# Mutations in a minibinder against bacterial dihydrofolate reductase

The target was a bacterial dihydrofolate reductase: MIRSIIVAQSENRAIGINNTLPWHLPADLKRFKAITMGHHMIMGRKTYESIGNPLPGRTSIVVTRNKDLVFAGCTMAHSLAEAFEIAQNNNDSEAFVIGGAELIKEAINSCDKLYLTTIHQNFEGDTFLDALASDWKETEHVVHAPDDKNAYSYSFITYEK

The starting design was an 88-residue minibinder: MTLEEYLKELEKELKKIFKKKEKGKNAKDAIKRLVETAEYAVEFETEEDFMEQVWYQFIQGDSKNVELMKEIISLMKKYWDKLKEAQQ

Backbone model:
């Protein structure tokens, strides 16, 4: 099973400001849905609580250190490693770490594949990704111009270890 | 009401929610993005797709305020029918 991360950043590696994305980019959500559909999504407790409902066609695994927490509509895990083991035992081919920011930063050090959206503009942010380590190898890179629904230029980039 | 009038009403209600729940001046970015999501509501075929964009705005954050998120989600869901009506 492939252990994957999906995350969006700006040119200056901002991934958030005041707990929200610095941009509105519908193409990024469309790609996120296409890649994650039919798979396990691994997220932090606070991310799942903010959804309010299960996401259609995708299976939620919630990572928390609190062994007494149980939420409807998801499977509980107590580490990232356990979350991936659950997805593998359910015969998934690829599982995705989706958020929040702290879980994404943890996953970058231990996953096999990274789906990165880069928006080709600097944004003010309070949360940033570090530069990727040199052992991440770019395997796909698709550039998109702005359009009537997407105000920025952006790239979908795939990295593998 | 027009789309523009609904968007102004939505922005006003979002400001009330953030003021009540966070009492913070750091709400402007979140409110701006939520209003943009509502402005482009016609791009979504279903309420479910619209609400996924609303949630997606916070996906990479580590929000501490679950009650704020519940109120935002409830308000955006309430406006879905109004926004679709305004675009007919």
């Amino acid at each position: 099973m492939i252990r994957s991360i999906i995350v969006a950043q700006s040119e200056n590696r901002a991934i958030g400001i005041n707990n929200t994305l610095p941009w509105h980019l519908p193409a990024d959500l469309k790609r996120f849905k296409a890649i994650t559909m039919g798979h396990h999504m691994i997220m932090g407790r606070k991310t799942y609580e903010s959804i309010g409902n299960p996401l259609p066609g995708r299976t939620s695994i919630v990572v928390t250190r609190n062994k007494d927490l149980v939420f409807a509509g998801c499977t509980m895990a107590h580490s990232l490693a356990e979350a991936f083991e659950i997805a593998q035992n359910n015969n998934d081919s690829e599982a995705f770490v989706i958020g929040g920011a702290e879980l994404i930063k943890e996953a970058i050090n231990s996953c096999d594949k990274l789906y990165l959206t880069t928006i080709h503009q600097n944004f003010e942010g309070d949360t940033f990704l570090d530069a990727l380590a040199s052992d991440w190898k770019e395997t796909e890179h698709v550039v998109h111009a702005p359009d009537d629904k997407n105000a920025y230029s952006y790239s979908f980039i795939t990295y593998e270890k | 009401m027009t789309l523009e009038e609904y968007l102004k009403e939505l922005e006003k209600e979002l400001k009330k929610i953030f003021k009540k729940k966070e009492k913070g001046k750091n709400a402007k970015d979140a409110i701006k993005r939520l209003v943009e999501t509502a402005e482009y509501a016609v791009e979504f075929e279903t309420e479910e797709d619209f609400m996924e964009q609303v949630w997606y705005q916070f996906i990479q954050g580590d929000s501490k305020n679950v009650e704020l998120m519940k109120e935002i989600i409830s308000l955006m869901k309430k406006y879905w029918d109004k926004l679709k009506e305004a675009q007919q």

All structures and binding outcomes described here were predicted computationally, and none was measured.

## F18Y/A30H/S63V

In the starting binder, F18 (helix 1) had no steady target contact, A30 (helix 2) rested on target T20, and loop residue S63 grazed target N19 and K46. Once F18Y/A30H/S63V was introduced, the predicted interaction strengthened. Y18 only brushed the target, but H30 covered target N19 and T20, and V63 packed against target K46. The larger side chains probably filled gaps along the rim, though their contributions could not be separated. This mutant became the incumbent, the best design so far and the base for further mutation.

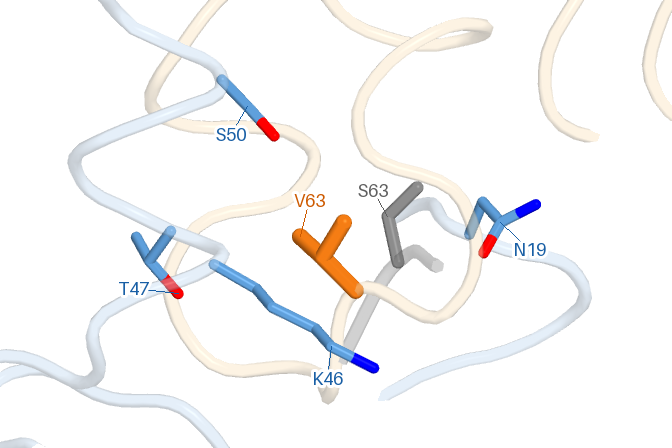
S63V near target N19, K46, T47 and S50, with the old side chain gray, the new one orange and target residues blue. Here and below, any dashes link polar atoms that lie close in one sampled model; a bond that most other predictions lack is treated as absent in the text.

## K25H/E48Y/Q60Y

Binder K25 (helix 2) skimmed target N18, and E48 (helix 3) lay on target P56. Loop residue Q60 touched target L21 and hydrogen-bonded to the backbone of target A8, I15 and A101. Carrying K25H/E48Y/Q60Y, the modelled complex appeared far less stable than the incumbent's. H25 and Y48 kept their predecessors' partners. Y60 gained hydrophobic contacts but retained only the A8 bond, suggesting that extra bulk could not replace glutamine's polar fit.

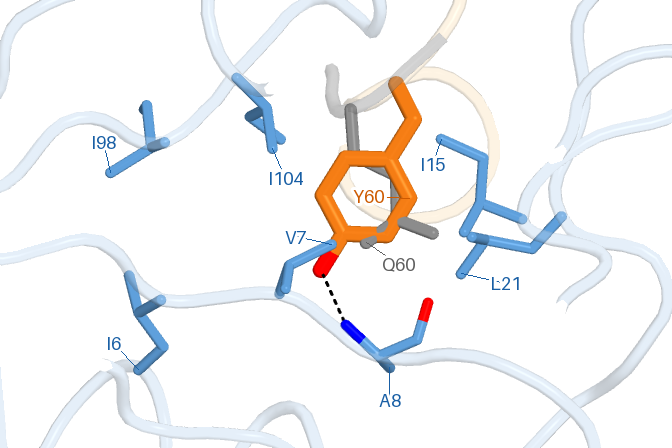
Q60Y among target V7, A8, I15, L21 and I104.

## R33K/Y40F/Y56F

On binder helix 2, R33 lay against target T20 and W23, while Y40 had no consistent partner. Y56 (helix 3) nestled among target L21, D28, L29 and F32, hydrogen-bonding to D28. The binder with R33K/Y40F/Y56F was expected to bind less avidly than the incumbent. K33 shifted to target P22 and W23, and F40 remained unengaged. F56 preserved the packing but lacked the hydroxyl, plausibly leaving the target's D28 carboxylate unsatisfied.

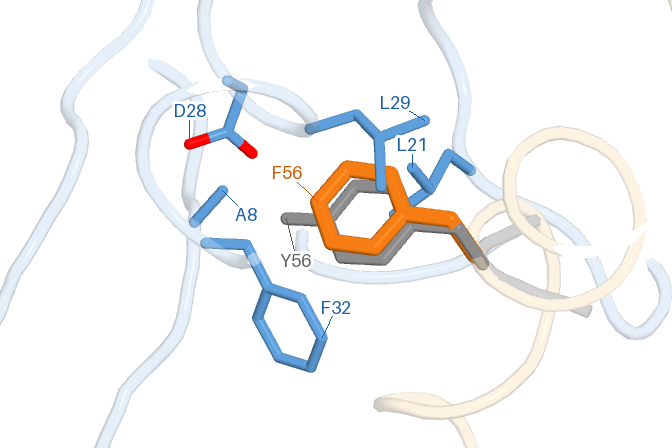
Y56F beside target L21, D28, L29 and F32.

## H30D/E52D/I59L

Binder H30 covered target N19 and T20. On helix 3, E52 formed salt bridges with target K33 and R58, and I59 contacted target F32 and T47. Relative to the incumbent, predicted binding of H30D/E52D/I59L was weaker. D52 kept both salt bridges, L59 traded target T47 for I98, and D30 hardly reached the surface. Losing the histidine's packing may have contributed.

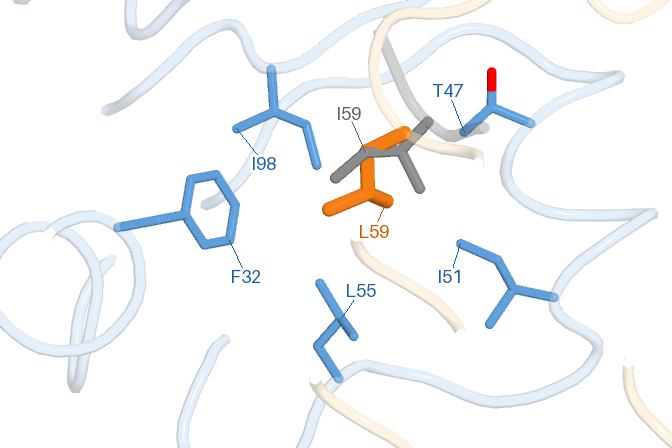
I59L among target F32, T47 and I98.

## R33K/D62E/L68M

Binder R33 contacted target T20 and W23, and L68 (helix 4) brushed target N19. Loop residue D62 hydrogen-bonded to the backbone of target A101 and E102, despite the latter's like charge. Against the target, R33K/D62E/L68M was predicted to perform worse than the incumbent. E62 and M68 reproduced the old contacts, while the binder's K33 moved to target P22 and the L21 backbone. These modest changes offered no clear explanation.

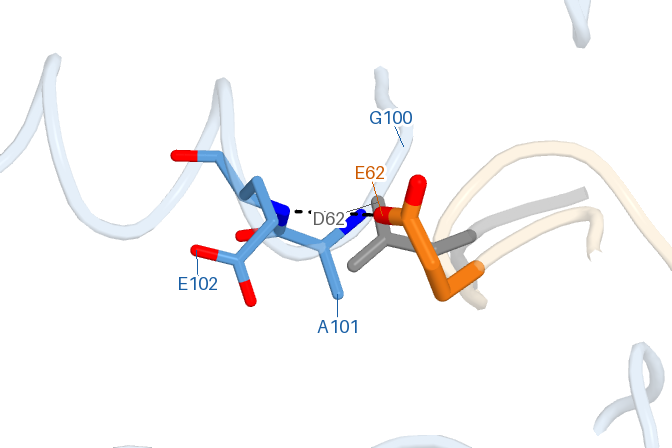
D62E beside target G100, A101 and E102.

## N26E/E52L/Y56F

Binder N26 (helix 2) grazed target N18, E52 paired with target K33 and R58, and Y56 bonded to target D28. Introducing N26E/E52L/Y56F lowered the computed affinity. E26 settled against target N18 and L52 against target L29, K33 and L55, but the salt bridges and the D28 bond disappeared. The added packing apparently did not repay those polar losses.

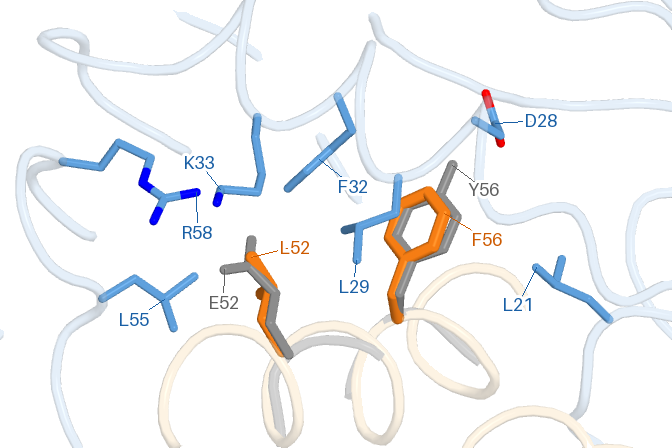
Y56F and E52L near target D28, L29, F32, K33, L55 and R58.

## E36P/Q60N/K64Y

Binder E36 (helix 2) rested on target H24, Q60 bonded to target A8, I15 and A101, and loop residue K64 skimmed target K46. With E36P/Q60N/K64Y in place, the modelled interaction weakened. P36 still met target H24, and Y64 reached target S50. The shorter N60 lost target A8 and L21, suggesting that this pocket needed glutamine's reach, although proline may also have strained helix 2.

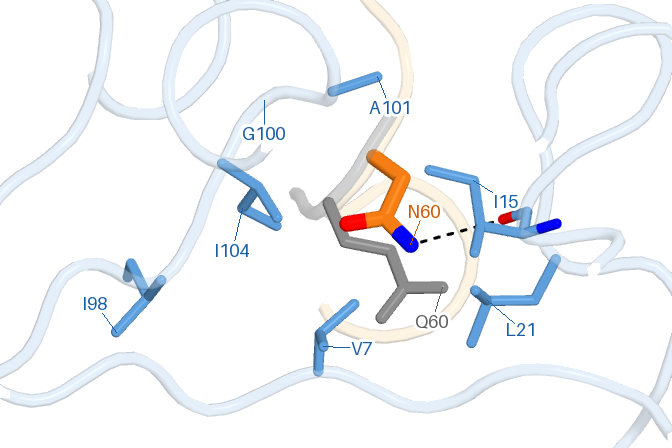
Q60N near target I15, L21 and A101.

## E48Y/I59F/V63A

Binder E48 lay on target P56, I59 on target F32 and T47, and V63 on target K46. The predicted complex carrying E48Y/I59F/V63A appeared less stable than the incumbent's. Y48 and A63 kept those partners, and A63 added a backbone bond to target N19. F59 contacted target F32, I51, L55 and I98. Although this hydrophobic patch should welcome a ring, the broader contact brought no net gain, for reasons that remained unclear.

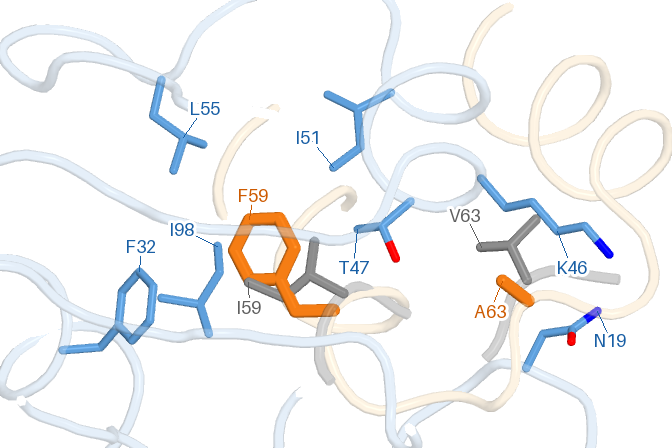
I59F and V63A with target N19, F32, K46, I51, L55 and I98.

## Y56T/Q57I/V63G

Binder Y56 filled the site around target D28, its helix neighbour Q57 shared a backbone hydrogen bond with target L21, and V63 touched target K46. The Y56T/Q57I/V63G binder was expected to bind far less avidly than the incumbent. I57 preserved the backbone bond, whereas G63 exchanged target K46 for a bond to target N19. T56 reached only target L29 and F32. Losing both the ring and the D28 bond was a likely cause, perhaps compounded by glycine's flexibility.

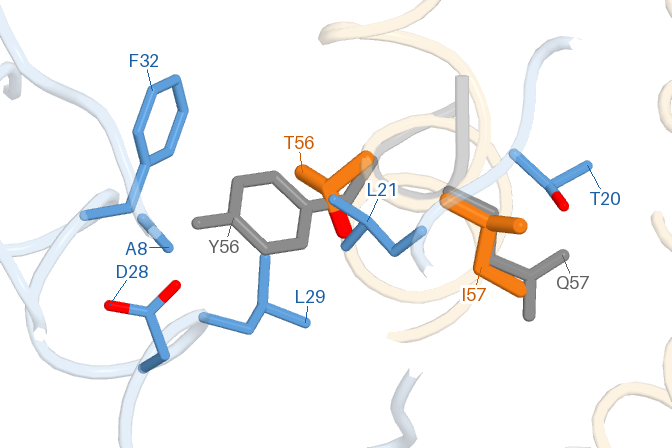
Y56T and Q57I near target T20, L21, D28, L29 and F32.

## E36H/E48F/K64W

Binder E36 touched target H24, E48 touched target P56, and K64 lay marginally against target K46. Compared with the incumbent, computed binding of E36H/E48F/K64W was much weaker. H36 and F48 retained their partners, while W64 packed against and hydrogen-bonded to target N19. The contacts did not account for so large a decline. Replacing three charged side chains with rings may simply have suited the interface's edge poorly.

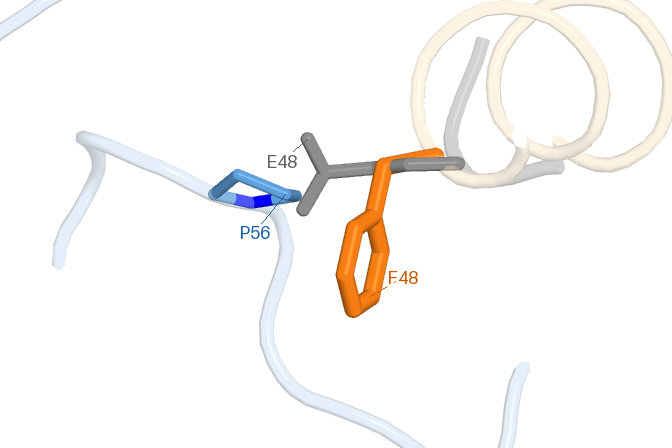
E48F beside target P56.

## E52D/Q57Y/D62E

Binder E52 paired with target K33 and R58, Q57 bonded to the target L21 backbone, and D62 to that of target A101 and E102. In the predictions, E52D/Q57Y/D62E performed worse than the incumbent. D52 kept the salt bridges but lost its packing, and Y57 added bonds to target T20 and H24. E62 lost its hydrogen bonds while staying near the negative target E102. That may have hurt, but E62 had kept those bonds in an earlier mutant that also fell short.

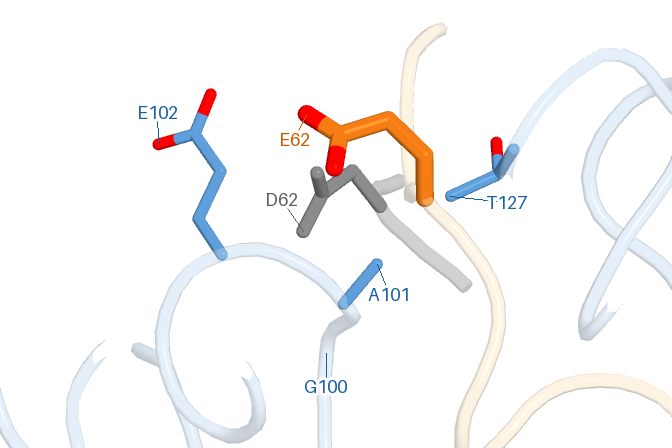
D62E near target G100, A101 and E102.

## Q53Y/W55K/G61S

On binder helix 3, Q53 touched target L29, and W55 lay across target I51, N53, L55 and P56. Loop residue G61 grazed target T47, G100 and A101. Introducing Q53Y/W55K/G61S raised the predicted affinity, and this mutant became the incumbent.

Y53 packed against target P26 and L29 and hydrogen-bonded to target H24 and the L25 backbone. K55 stayed against target I51, bonding to its backbone and to target N53, while S61 bonded to the target N19 backbone. Binder Y40 also came to rest on target H24 and P26. Each new side chain added hydrogen bonding, which together probably outweighed the lost tryptophan surface.

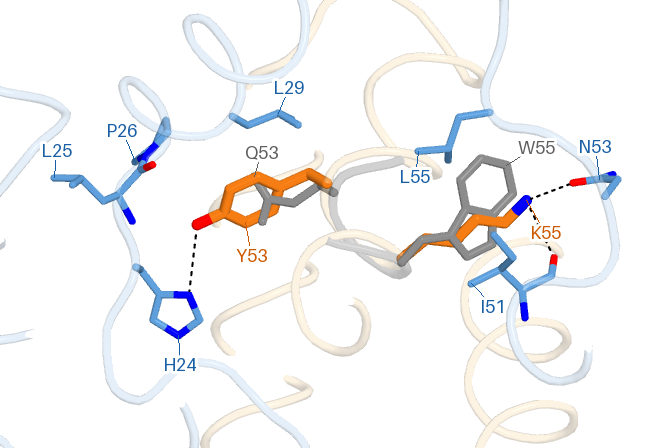
W55K and Q53Y with target H24, L25, P26, L29, I51 and N53.

## T37L/Y56I/Q60K

Binder T37 (helix 2) brushed target H24, Y56 bonded to target D28, and Q60 to the backbone of target A8, I15 and A101. Once T37L/Y56I/Q60K was introduced, the predicted interaction weakened sharply. L37 packed against target H24, but I56 retained only target L29 and F32. K60 formed a salt bridge with target D28 while forfeiting all of glutamine's hydrogen bonds. The new ion pair apparently could not compensate for disrupting two central positions.

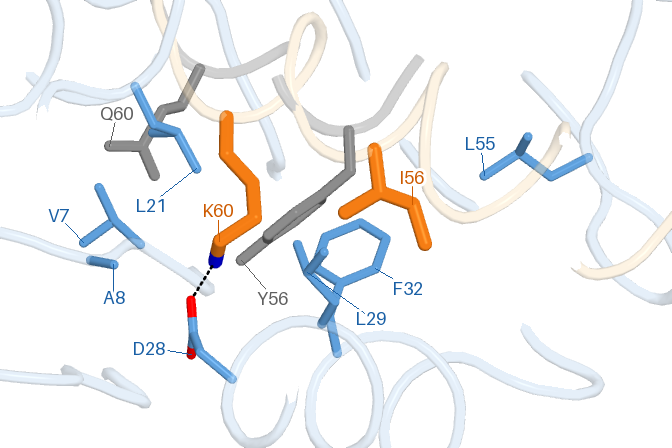
Q60K and Y56I among target A8, L21, D28, L29 and F32.

## E36N/K64Y/I73V

In the incumbent, E36 hydrogen-bonded to target H24, the K64 backbone bonded to target N19, and I73 (helix 4) packed against target I51. Carrying E36N/K64Y/I73V, the modelled complex appeared less stable. Y64 added contacts with target N18 and N19, but N36 lost the hydrogen bond and V73 merely grazed target S50. Both shortened side chains may have lacked the necessary reach.

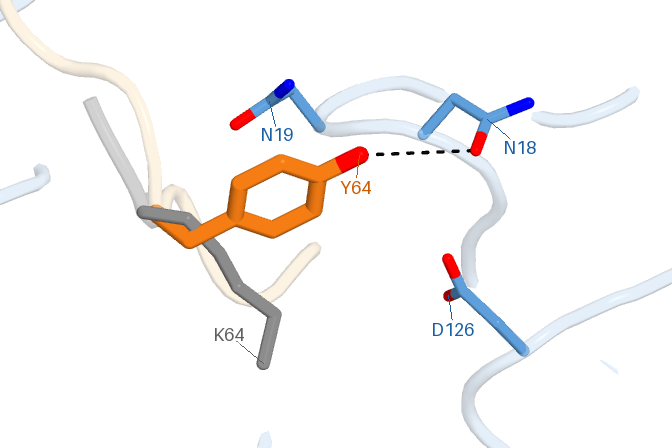
K64Y beside target N18 and N19.

## H30A/E36L/Q60K

Binder H30 now rested on target N18, E36 bonded to target H24, and Q60 to target A8, I15 and A101. The binder with H30A/E36L/Q60K was expected to bind less avidly than the incumbent. A30 scarcely reached the target, and L36 touched target H24 without bonding. K60 lay against target V7, L21 and F32 with no salt bridge, and burying this unpaired charge was probably costly.

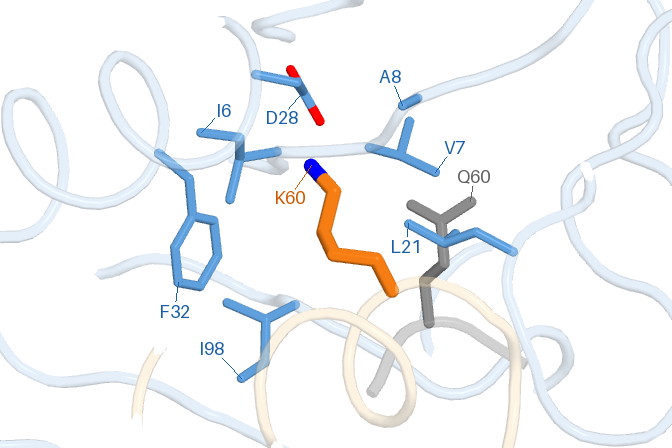
Q60K among target V7, L21 and F32.

## F44H/E52R/K64L

Binder loop residue F44 touched target L29. E52 packed against target L29, K33 and L55 and paired with target R58, while K64 bonded through its backbone to target N19. Predicted binding of F44H/E52R/K64L was far weaker than the incumbent's. H44 moved to target K149, and L64 kept the backbone bond. R52 placed a positive charge beside target K33 and R58, making repulsion the likeliest explanation.

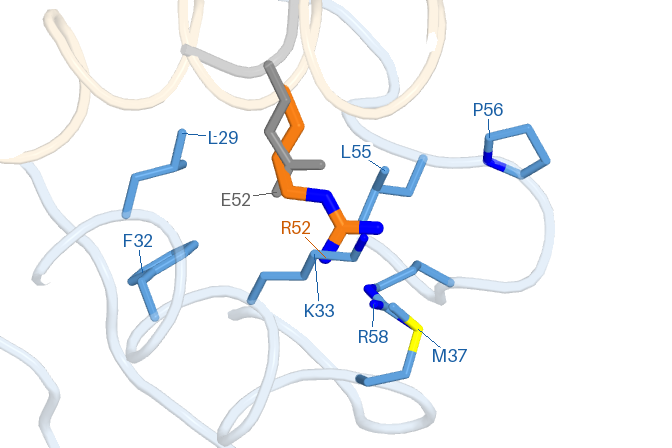
E52R near target K33, L55 and R58.

## E43I/E52Q/Y56N

Binder E43 (helix 2) skimmed target K149, E52 paired with target R58, and Y56 occupied the site around target D28. Against the target, E43I/E52Q/Y56N was predicted to perform much worse than the incumbent. I43 packed against target K149, Q52 replaced the salt bridge with a neutral hydrogen bond, and N56 touched only target L29. As with threonine and isoleucine, removing the ring at binder position 56 accompanied a large decline, probably through lost packing.

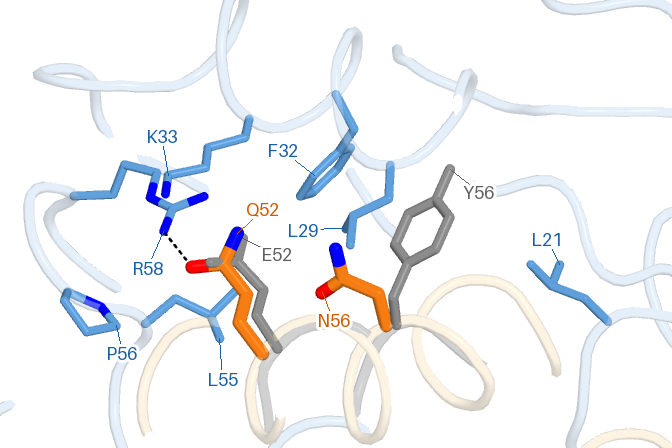
E52Q and Y56N near target L21, L29, F32, L55 and R58.

## The best design and the target's preferences

The best design carried F18Y/A30H/S63V and Q53Y/W55K/G61S and was predicted, with a confidently modelled interface, to bind better than the starting design.

Its sequence was: MTLEEYLKELEKELKKIYKKKEKGKNAKDHIKRLVETAEYAVEFETEEDFMEYVKYQFIQSDVKNVELMKEIISLMKKYWDKLKEAQQ

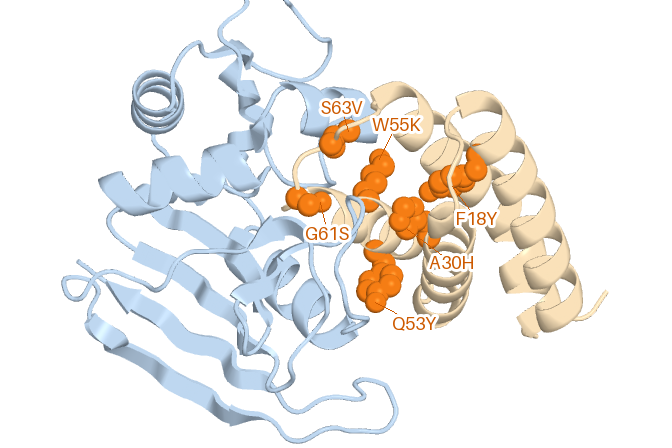
The final complex, with the target pale blue, the binder pale orange and side chains differing from the start as orange spheres.

Because mutations were always made together, preferences at single positions remained inferences. The predictions favoured an interface carried by binder helix 3 and the following loop. Position 56 called for tyrosine, with its ring among target L21, L29 and F32 and its hydroxyl at target D28. Position 60 called for glutamine, long and polar enough to bond to the backbone of target A8 and I15. Position 52 suited glutamate, facing the basic target K33 and R58, and position 62 suited aspartate, bonding to the backbone of target A101 and E102.

Around this core, the predictions favoured side chains that combined packing with hydrogen bonding: binder Y53 near target H24 and P26, K55 at target I51 and N53, and S61 at target N19. Binder H30 and V63 supplied packing at the rim. The predictions disfavoured non-aromatic residues at binder position 56, a ring, lysine or shorter amide at 60, neutral or positive residues at 52, and mutants with rings at 48 or 64. Added contact surface gave no predicted benefit when it displaced the core's polar interactions.